Sixteen Questions on a Nanobody Against a Ferrous Iron Transport ProteinThe target is ferrous iron transport protein A from the bacterium Verrucomicrobia ADurb.Bin122. The binder is a nanobody, numbered here straight along its chain.

Target: MTTPTSAPSVLAGQPVGTRVRITAIDLPPDILQRLLEMGLAIGAECIVVRYAPLGDPLQIRVRGSNLAIRRSEAACIHVAAAS
Starting nanobody: QVQLQESGGGLVMTGGSLRLSCAVSGRTSSVKTMAWFRQAPGKEREFVSGMGLVFGSTYSADSVKDRFTISRDKTKNTVYLQMNSLKPEDTAVYYCAALTVPFLSPTYRESDFDYWGQGTQVTVSS

Structure prediction before any mutation:
């Protein structure tokens, strides 16, 4: 099922518990390399686990591991709903 | 749980050096990010230096990056802050902080960390 949603298509602001698939990453090479080393590549699925009390950073789960990212970095990661 | 205990603070002359230690206990293998913060009287707690424990990446505030070095002794579950060329403006309570997930940003804020030590006083006299 590949029906697009009308919601913003970036990782930042996705509700807790939402499962998404990475469709593009628009971040500087040094940050992109770190994301790829953690398994956050185009085509990867991740789940939003929590937001810190001030809404930044957020924690996501990728391949069974949690990691924290800055909300501004998550705003540069494009996503679609995972089936 | 994770517990943090700082040590190594004290009185030092301008131009001197100190090495702070942060001993980690409890669920030590769960700690993935560590940082030092400091708070001078009447000021907000500010980031000093931090380390991602998965890849060993380090980051330091511009005001200290040429003088302070963060390092780790994995066998002792201890993170250090080597402070060289100390100045009176470095006078503060220094806090160790920890997070149990990797953090990908090169900048750390107080609100990013879940676990904190009690702090150790560093006083730099002229």
């Amino acid at each position: 099922m590949t029906t697009p949603t009308s919601a913003p298509s970036v990782l930042a602001g996705q509700p807790v518990g939402t499962r998404v698939r990475i469709t593009a990453i628009d971040l500087p090479p040094d940050i992109l390399q770190r994301l790829l080393e953690m398994g956050l590549a185009i085509g990867a699925e991740c789940i939003v686990v929590r937001y810190a009390p001030l809404g930044d950073p957020l924690q996501i789960r990728v391949r069974g591991s949690n990691l924290a990212i800055r909300r501004s970095e998550a705003a540069c990661i494009h996503v679609a709903a995972a089936s | 749980q994770v517990q943090l205990q700082e040590s190594g603070g004290g009185l030092v002359m301008t131009g001197g050096s100190l090495r702070l230690s942060c001993a980690v206990s409890g669920r030590t293998s769960s700690v993935k990010t560590m940082a030092w913060f400091r708070q001078a009287p009447g000021k907000e707690r500010e980031f000093v230096s931090g380390m991602g424990l998965v890849f060993g990446s380090t980051y330091s505030a511009d005001s200290v990056k040429d003088r302070f070095t963060i390092s780790r002794d994995k066998t002792k579950n201890t993170v250090y802050l080597q402070m060289n060329s100390l100045k009176p403006e470095d006078t503060a309570v220094y806090y160790c902080a920890a997070l149990t997930v990797p953090f990908l940003s090169p900048t750390y804020r107080e609100s990013d960390f879940d676990y904190w030590g009690q702090g150790t006083q560093v006083t730099v006299s002229s």

The structures and the outcomes below are all computed, not measured: each swap is judged by how confident a predicted interface looks, and whether any design really binds is unknown.

The site on the target combines a helical stretch (Ile31, Arg34, Leu35, Glu37, Met38, with Glu73 on another helix), strand residues (Gln59, Asn66, Leu67, Ala68, Ile69) and loop residues (Asp56, Pro57, Arg70). It is a greasy patch edged with charge. The nanobody meets it mostly with its third loop, CDR3. There Val101, Pro102, Phe103 and Leu104 pack on the patch, Arg109 pairs with the target's Asp56, and Asp112 pairs with the target's Arg70. From CDR2, Phe55 packs on the target's Glu37 and Met38, while Ser57 and Tyr59 hydrogen-bond to its Arg34.

1. Q: In CDR3, what follows from phenylalanine in place of Leu104 together with glutamine in place of Asp112?
A: The pair is far inferior by the score, so the starting nanobody remains the working design. Leu104 packs among the target's Arg34, Leu35, Met38, Leu67 and Ile69, and Asp112 forms a salt bridge with Arg70; the variant has no reliable placement to compare. Glutamine cannot supply aspartate's negative charge, which may matter, but the two swaps cannot be separated.

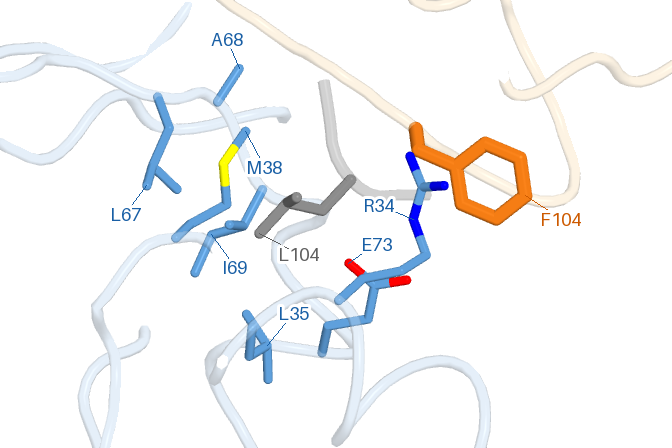
Phenylalanine in place of Leu104, laid onto the earlier pose, with the old side chain gray, the new one orange and the target's Arg34, Leu35, Met38, Leu67, Ala68, Ile69 and Glu73 blue. Each close-up shows one of several predicted models, with close polar atoms joined by dashes; the text counts only contacts that most of the models share.

2. Q: In CDR2, what does lysine in place of Phe55 do?
A: Computed binding goes up, and Lys55 enters the working design. Phe55 packs on the target's Glu37 and Met38; Lys55 instead forms a salt bridge with Glu37. Opposite charges meeting here may explain the gain, even though the binder's Pro102 loses its packing on Met38.

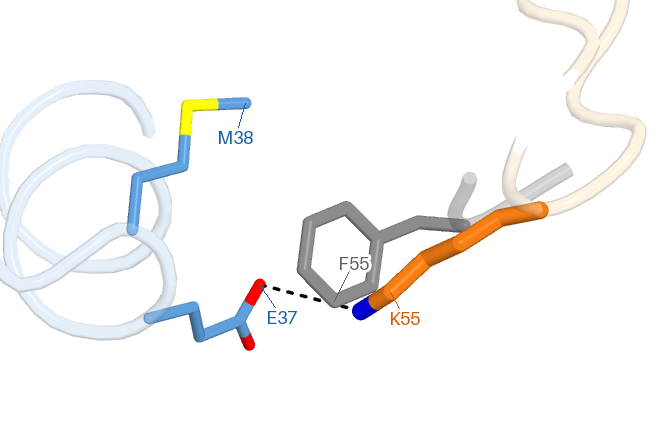
Lysine in place of Phe55, near the target's Glu37 and Met38.

3. Q: At the start of the CDR3 contact stretch, can asparagine stand in place of Val101?
A: It is predicted to weaken binding greatly, and the working design is unchanged. Val101 packs on the target's Gln59, Asn66, Leu67 and Ala68, whereas the model finds no trustworthy arrangement for Asn101. A likely reason is that a polar side chain gives up valine's greasy surface.

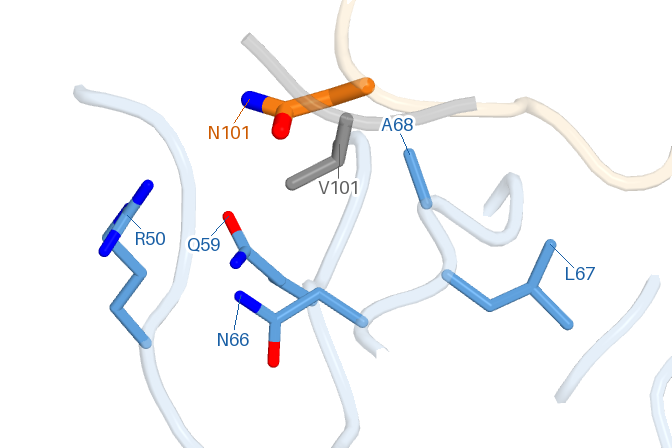
Asparagine in place of Val101, near the target's Arg50, Gln59, Asn66, Leu67 and Ala68.

4. Q: What of tyrosine in place of Phe103, another aromatic residue in the middle of CDR3?
A: By the score it is far inferior, and Phe103 stays. Phe103 packs on the target's Pro57, Ala68 and Arg70, and its backbone hydrogen-bonds to Arg34. With Tyr103 the predicted pose falls apart. The added hydroxyl may be unwelcome in this packed spot.

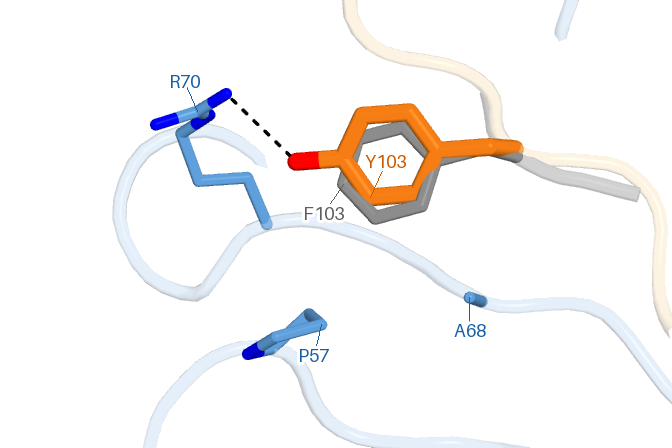
Tyrosine in place of Phe103, near the target's Pro57, Ala68 and Arg70.

5. Q: What if two CDR3 neighbors change together, with asparagine in place of Phe103 and isoleucine in place of Leu104?
A: Computed binding goes down steeply, and neither swap is kept. Phe103 packs as before, and Leu104 now touches the target's Ile31, Arg34, Leu35, Met38, Ile69 and Glu73. No dependable contacts can be read for the variant. Asparagine lacks phenylalanine's greasy ring, a plausible cause, but this round alone cannot assign the blame.

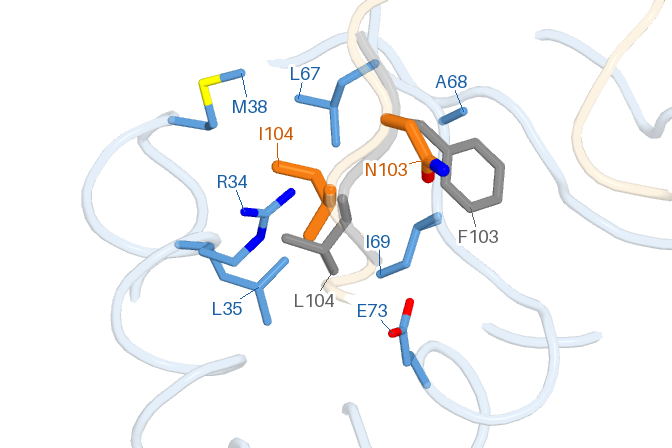
Asparagine in place of Phe103 and isoleucine in place of Leu104, near the target's Arg34, Leu35, Met38, Leu67, Ala68, Ile69 and Glu73.

6. Q: Late in CDR3, does asparagine in place of Asp112 serve as well?
A: No, it is predicted to weaken binding by a large margin, and Asp112 remains. Asp112 packs on the target's Pro57 and forms a salt bridge with Arg70; the model is unsure where the variant sits. Asparagine is similar in size but uncharged, so the lost charge is the likely culprit.

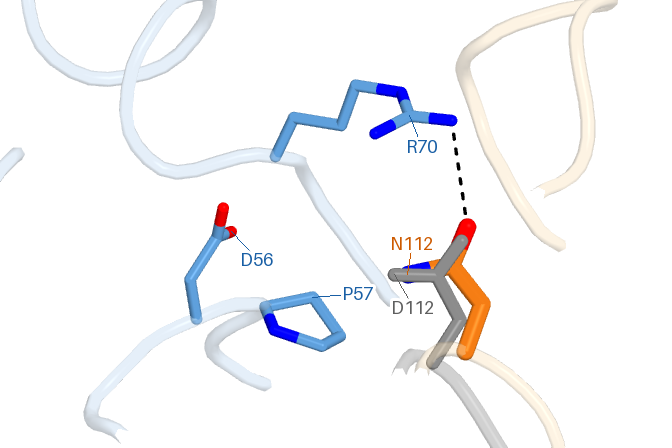
Asparagine in place of Asp112, near the target's Asp56, Pro57 and Arg70.

7. Q: Back at the first CDR3 contact, how does glutamine in place of Val101 fare?
A: It is inferior by the score, and the working design keeps Val101. Gln101 gains a hydrogen bond to the target's Gln59 and still packs on Gln59, Asn66 and Leu67, but it loses Ala68. The new bond does not make up the difference, perhaps because a polar side chain suits this partly greasy patch less well.

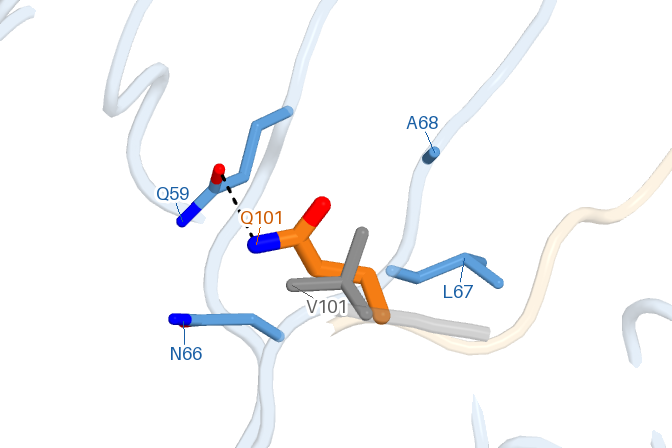
Glutamine in place of Val101, near the target's Gln59, Asn66, Leu67 and Ala68.

8. Q: What happens with glycine in place of Arg109, in the later half of CDR3?
A: Computed binding goes down, and Arg109 stays. Arg109 forms a salt bridge with the target's Asp56 and packs on Arg70, despite sharing that residue's charge. Gly109 has no side chain to do either and only grazes Arg70, so losing the salt bridge probably costs more than easing the like charges gains.

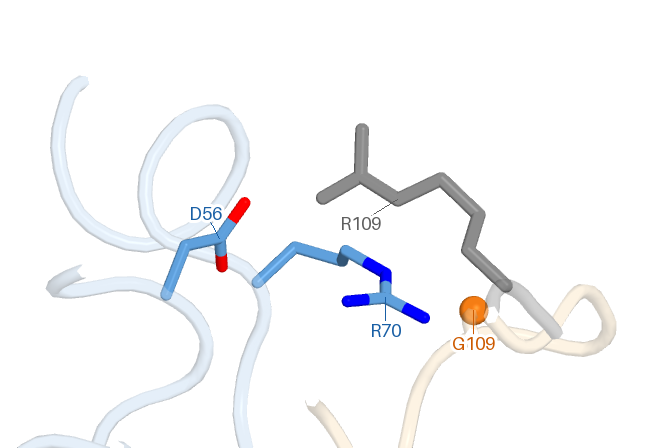
Glycine in place of Arg109, near the target's Asp56 and Arg70.

9. Q: Does a larger side chain help in CDR3, with tyrosine in place of Thr107?
A: The score is about level, and the swap is not carried forward. Thr107 hydrogen-bonds to the target's Arg70 through its backbone. Tyr107 keeps that bond, adds another to Arg70 and packs on it as well. The contacts do not explain why these additions bring no gain.

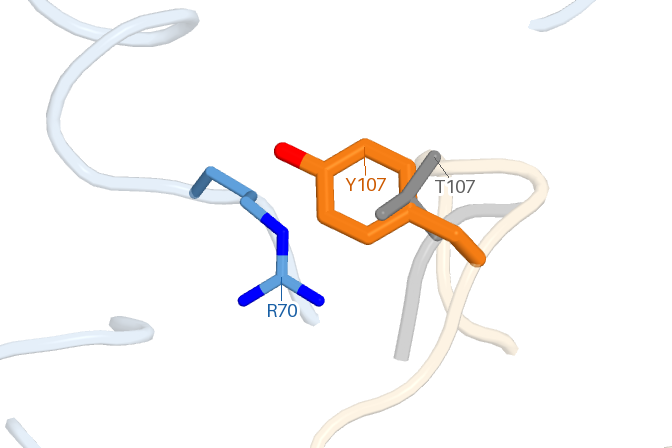
Tyrosine in place of Thr107, near the target's Arg70.

10. Q: In CDR2, what do serine in place of Gly52 and valine in place of Lys55 do together?
A: The pair is predicted to weaken binding, and the working design stands. Position 52 has no steady contact with the target before or after. Lys55 loses its salt bridge with the target's Glu37, and Val55 finds nothing steady instead. The missing charge may account for the drop, though serine's share is untested.

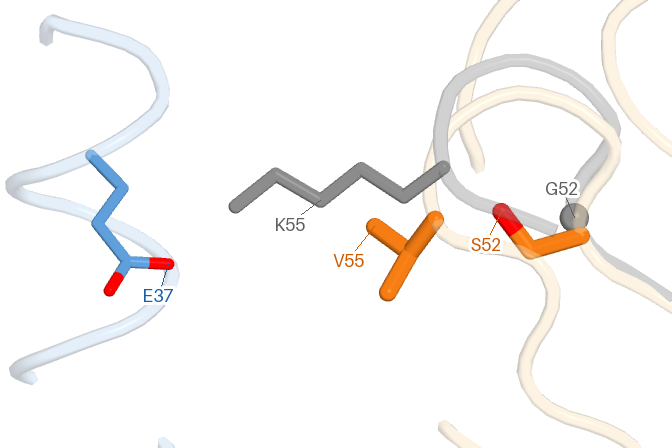
Serine in place of Gly52 and valine in place of Lys55, near the target's Glu37.

11. Q: Near the end of CDR3, what comes of aspartate in place of Ser111 with glutamate in place of Asp112?
A: The pair is far inferior by the score, and both original residues remain. Ser111 only brushes the target, near Ala52, Leu54, Asp56 and Pro57, while Asp112 holds its salt bridge with Arg70. The variant gives no pose worth reading. Asp111 may bring unwanted negative charge near the target's Asp56, but the longer Glu112 could equally be at fault.

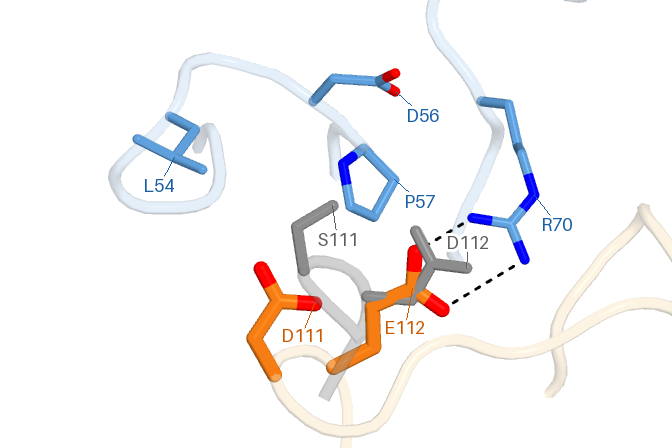
Aspartate in place of Ser111 and glutamate in place of Asp112, near the target's Leu54, Asp56, Pro57 and Arg70.

12. Q: What about glycine in place of Ser105 and leucine in place of Thr107, both in CDR3?
A: Computed binding goes down by a large margin, and the pair is dropped. Yet position 105 lightly touches the target's Glu73 both before and after, the backbone bond from position 107 to Arg70 survives, and Pro102 even gains packing on Met38. The contacts leave the fall unexplained, and the two swaps are not separated.

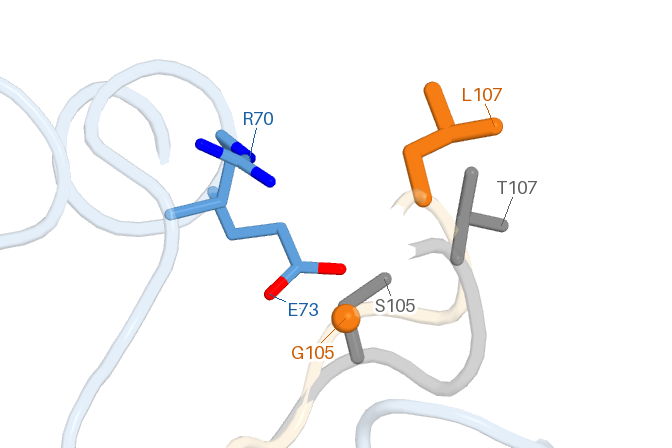
Glycine in place of Ser105 and leucine in place of Thr107, near the target's Arg70 and Glu73.

13. Q: What does isoleucine in place of Leu104 do on its own?
A: It is superior by the score, and Ile104 joins the working design. Both residues keep backbone hydrogen bonds to the target's Arg34 and Ala68. Ile104 packs on Arg34, Leu35 and Leu67, giving up Ile31, Met38, Ile69 and Glu73, so the contacts do not account for the gain. The result does show that round 5 fails because of Asn103, alone or in combination, and not because of isoleucine by itself.

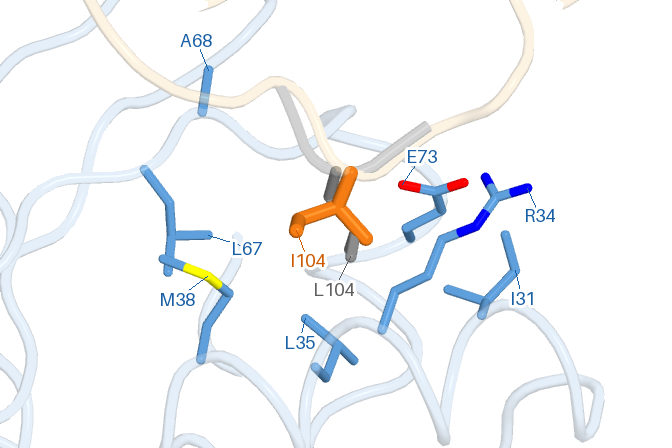
Isoleucine in place of Leu104, near the target's Ile31, Arg34, Leu35, Met38, Leu67, Ala68 and Glu73.

14. Q: What if phenylalanine in place of Lys55, in CDR2, comes with lysine in place of Tyr108, in CDR3?
A: The pair is predicted to strengthen binding, and both swaps are carried forward. Phe55 trades the salt bridge with the target's Glu37 for packing on Arg34 and Met38, which may suit its greasy ring. Lys108 has no steady contact, where Tyr108 only skims Arg70. Elsewhere, Ile104 gains packing on Ile69, while Asp114 loses a salt bridge with Arg50. The credit cannot be divided between the two swaps.

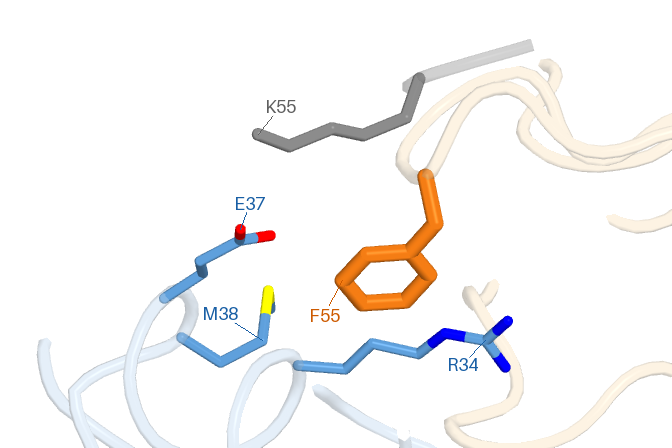
Phenylalanine in place of Lys55, near the target's Arg34, Glu37 and Met38.

15. Q: In CDR3, how do asparagine in place of Pro102 and leucine in place of Ile104 do together?
A: They are far inferior by the score, and the working design keeps Pro102 and Ile104. Asn102 retains the backbone bond to the target's Ala68 and packs on Met38 and Leu67. Leu104 keeps its backbone bonds and most of its packing, swapping Leu67 for Ile31. Nothing in these contacts explains so large a drop, and neither swap can be singled out.

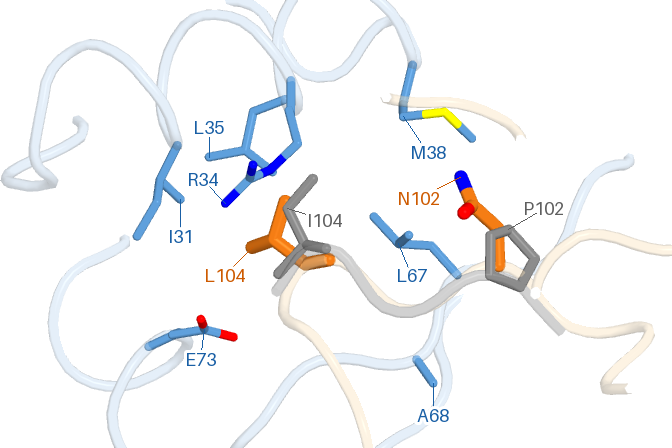
Asparagine in place of Pro102 and leucine in place of Ile104, near the target's Ile31, Arg34, Leu35, Met38, Leu67, Ala68 and Glu73.

16. Q: In CDR2, is there room for arginine in place of Ser57?
A: Computed binding goes down, and Ser57 stays. Ser57 has no steady contact in the working design, while Arg57 lies close to the target's Arg34. Two positive charges side by side are a likely reason for the loss. Phe55 gains packing on Glu37, but Ile104 loses its packing on Arg34.

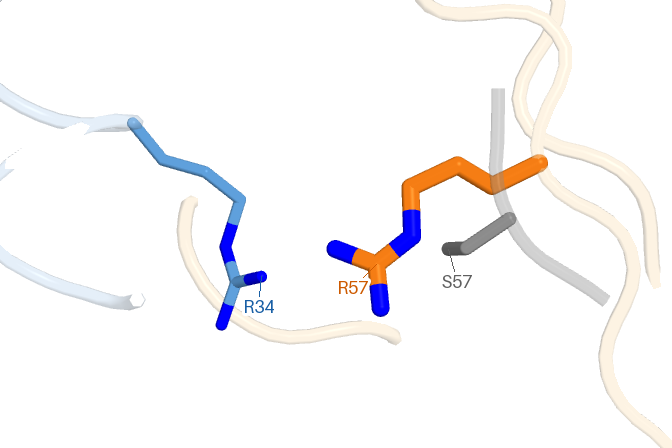
Arginine in place of Ser57, near the target's Arg34.

The best design overall is therefore the one from round 14. It differs from the start only by Ile104 and Lys108, since position 55 has returned to phenylalanine, and it is far superior by the score.

Final nanobody: QVQLQESGGGLVMTGGSLRLSCAVSGRTSSVKTMAWFRQAPGKEREFVSGMGLVFGSTYSADSVKDRFTISRDKTKNTVYLQMNSLKPEDTAVYYCAALTVPFISPTKRESDFDYWGQGTQVTVSS

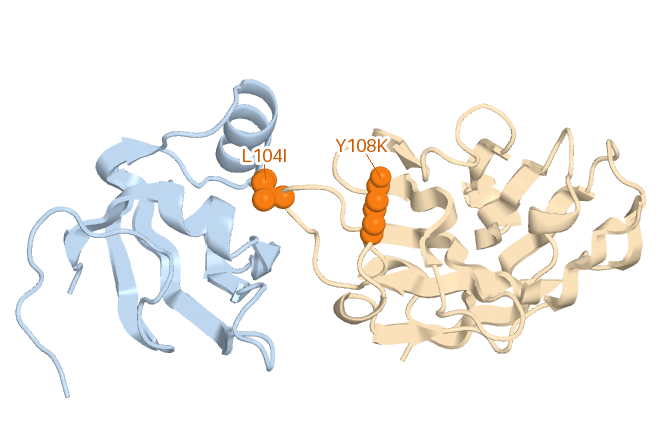
The whole final complex, with the target pale blue, the nanobody pale orange, and the side chains that differ from the start shown as orange spheres.

What does this target want from a binder? The predictions favor a greasy center with charges placed at its edge. At 101 they favor valine over asparagine and glutamine, facing the target's Gln59, Asn66, Leu67 and Ala68. At 103 they favor phenylalanine: tyrosine falls far behind, as does asparagine when paired with Ile104. At 104 isoleucine beats leucine in the one direct comparison, while phenylalanine is tried only alongside another swap.

At the edge, the predictions favor Arg109 facing the target's Asp56, and Asp112 facing its Arg70. Neutral asparagine at 112 does badly by itself; glutamine and glutamate fail there only in company, so their own effects stay open. Position 107 tolerates tyrosine without gain.

Position 55 is less settled. Lysine beats phenylalanine early on, yet phenylalanine returns to advantage alongside Lys108, so either a charge for Glu37 or a ring for Met38 may serve. What to avoid, on these predictions, is polar side chains at 101, loss of charge at 109 or 112, and a positive charge at 57, beside the target's Arg34. Pro102 is best left alone for now, since its only replacement is tested together with another swap.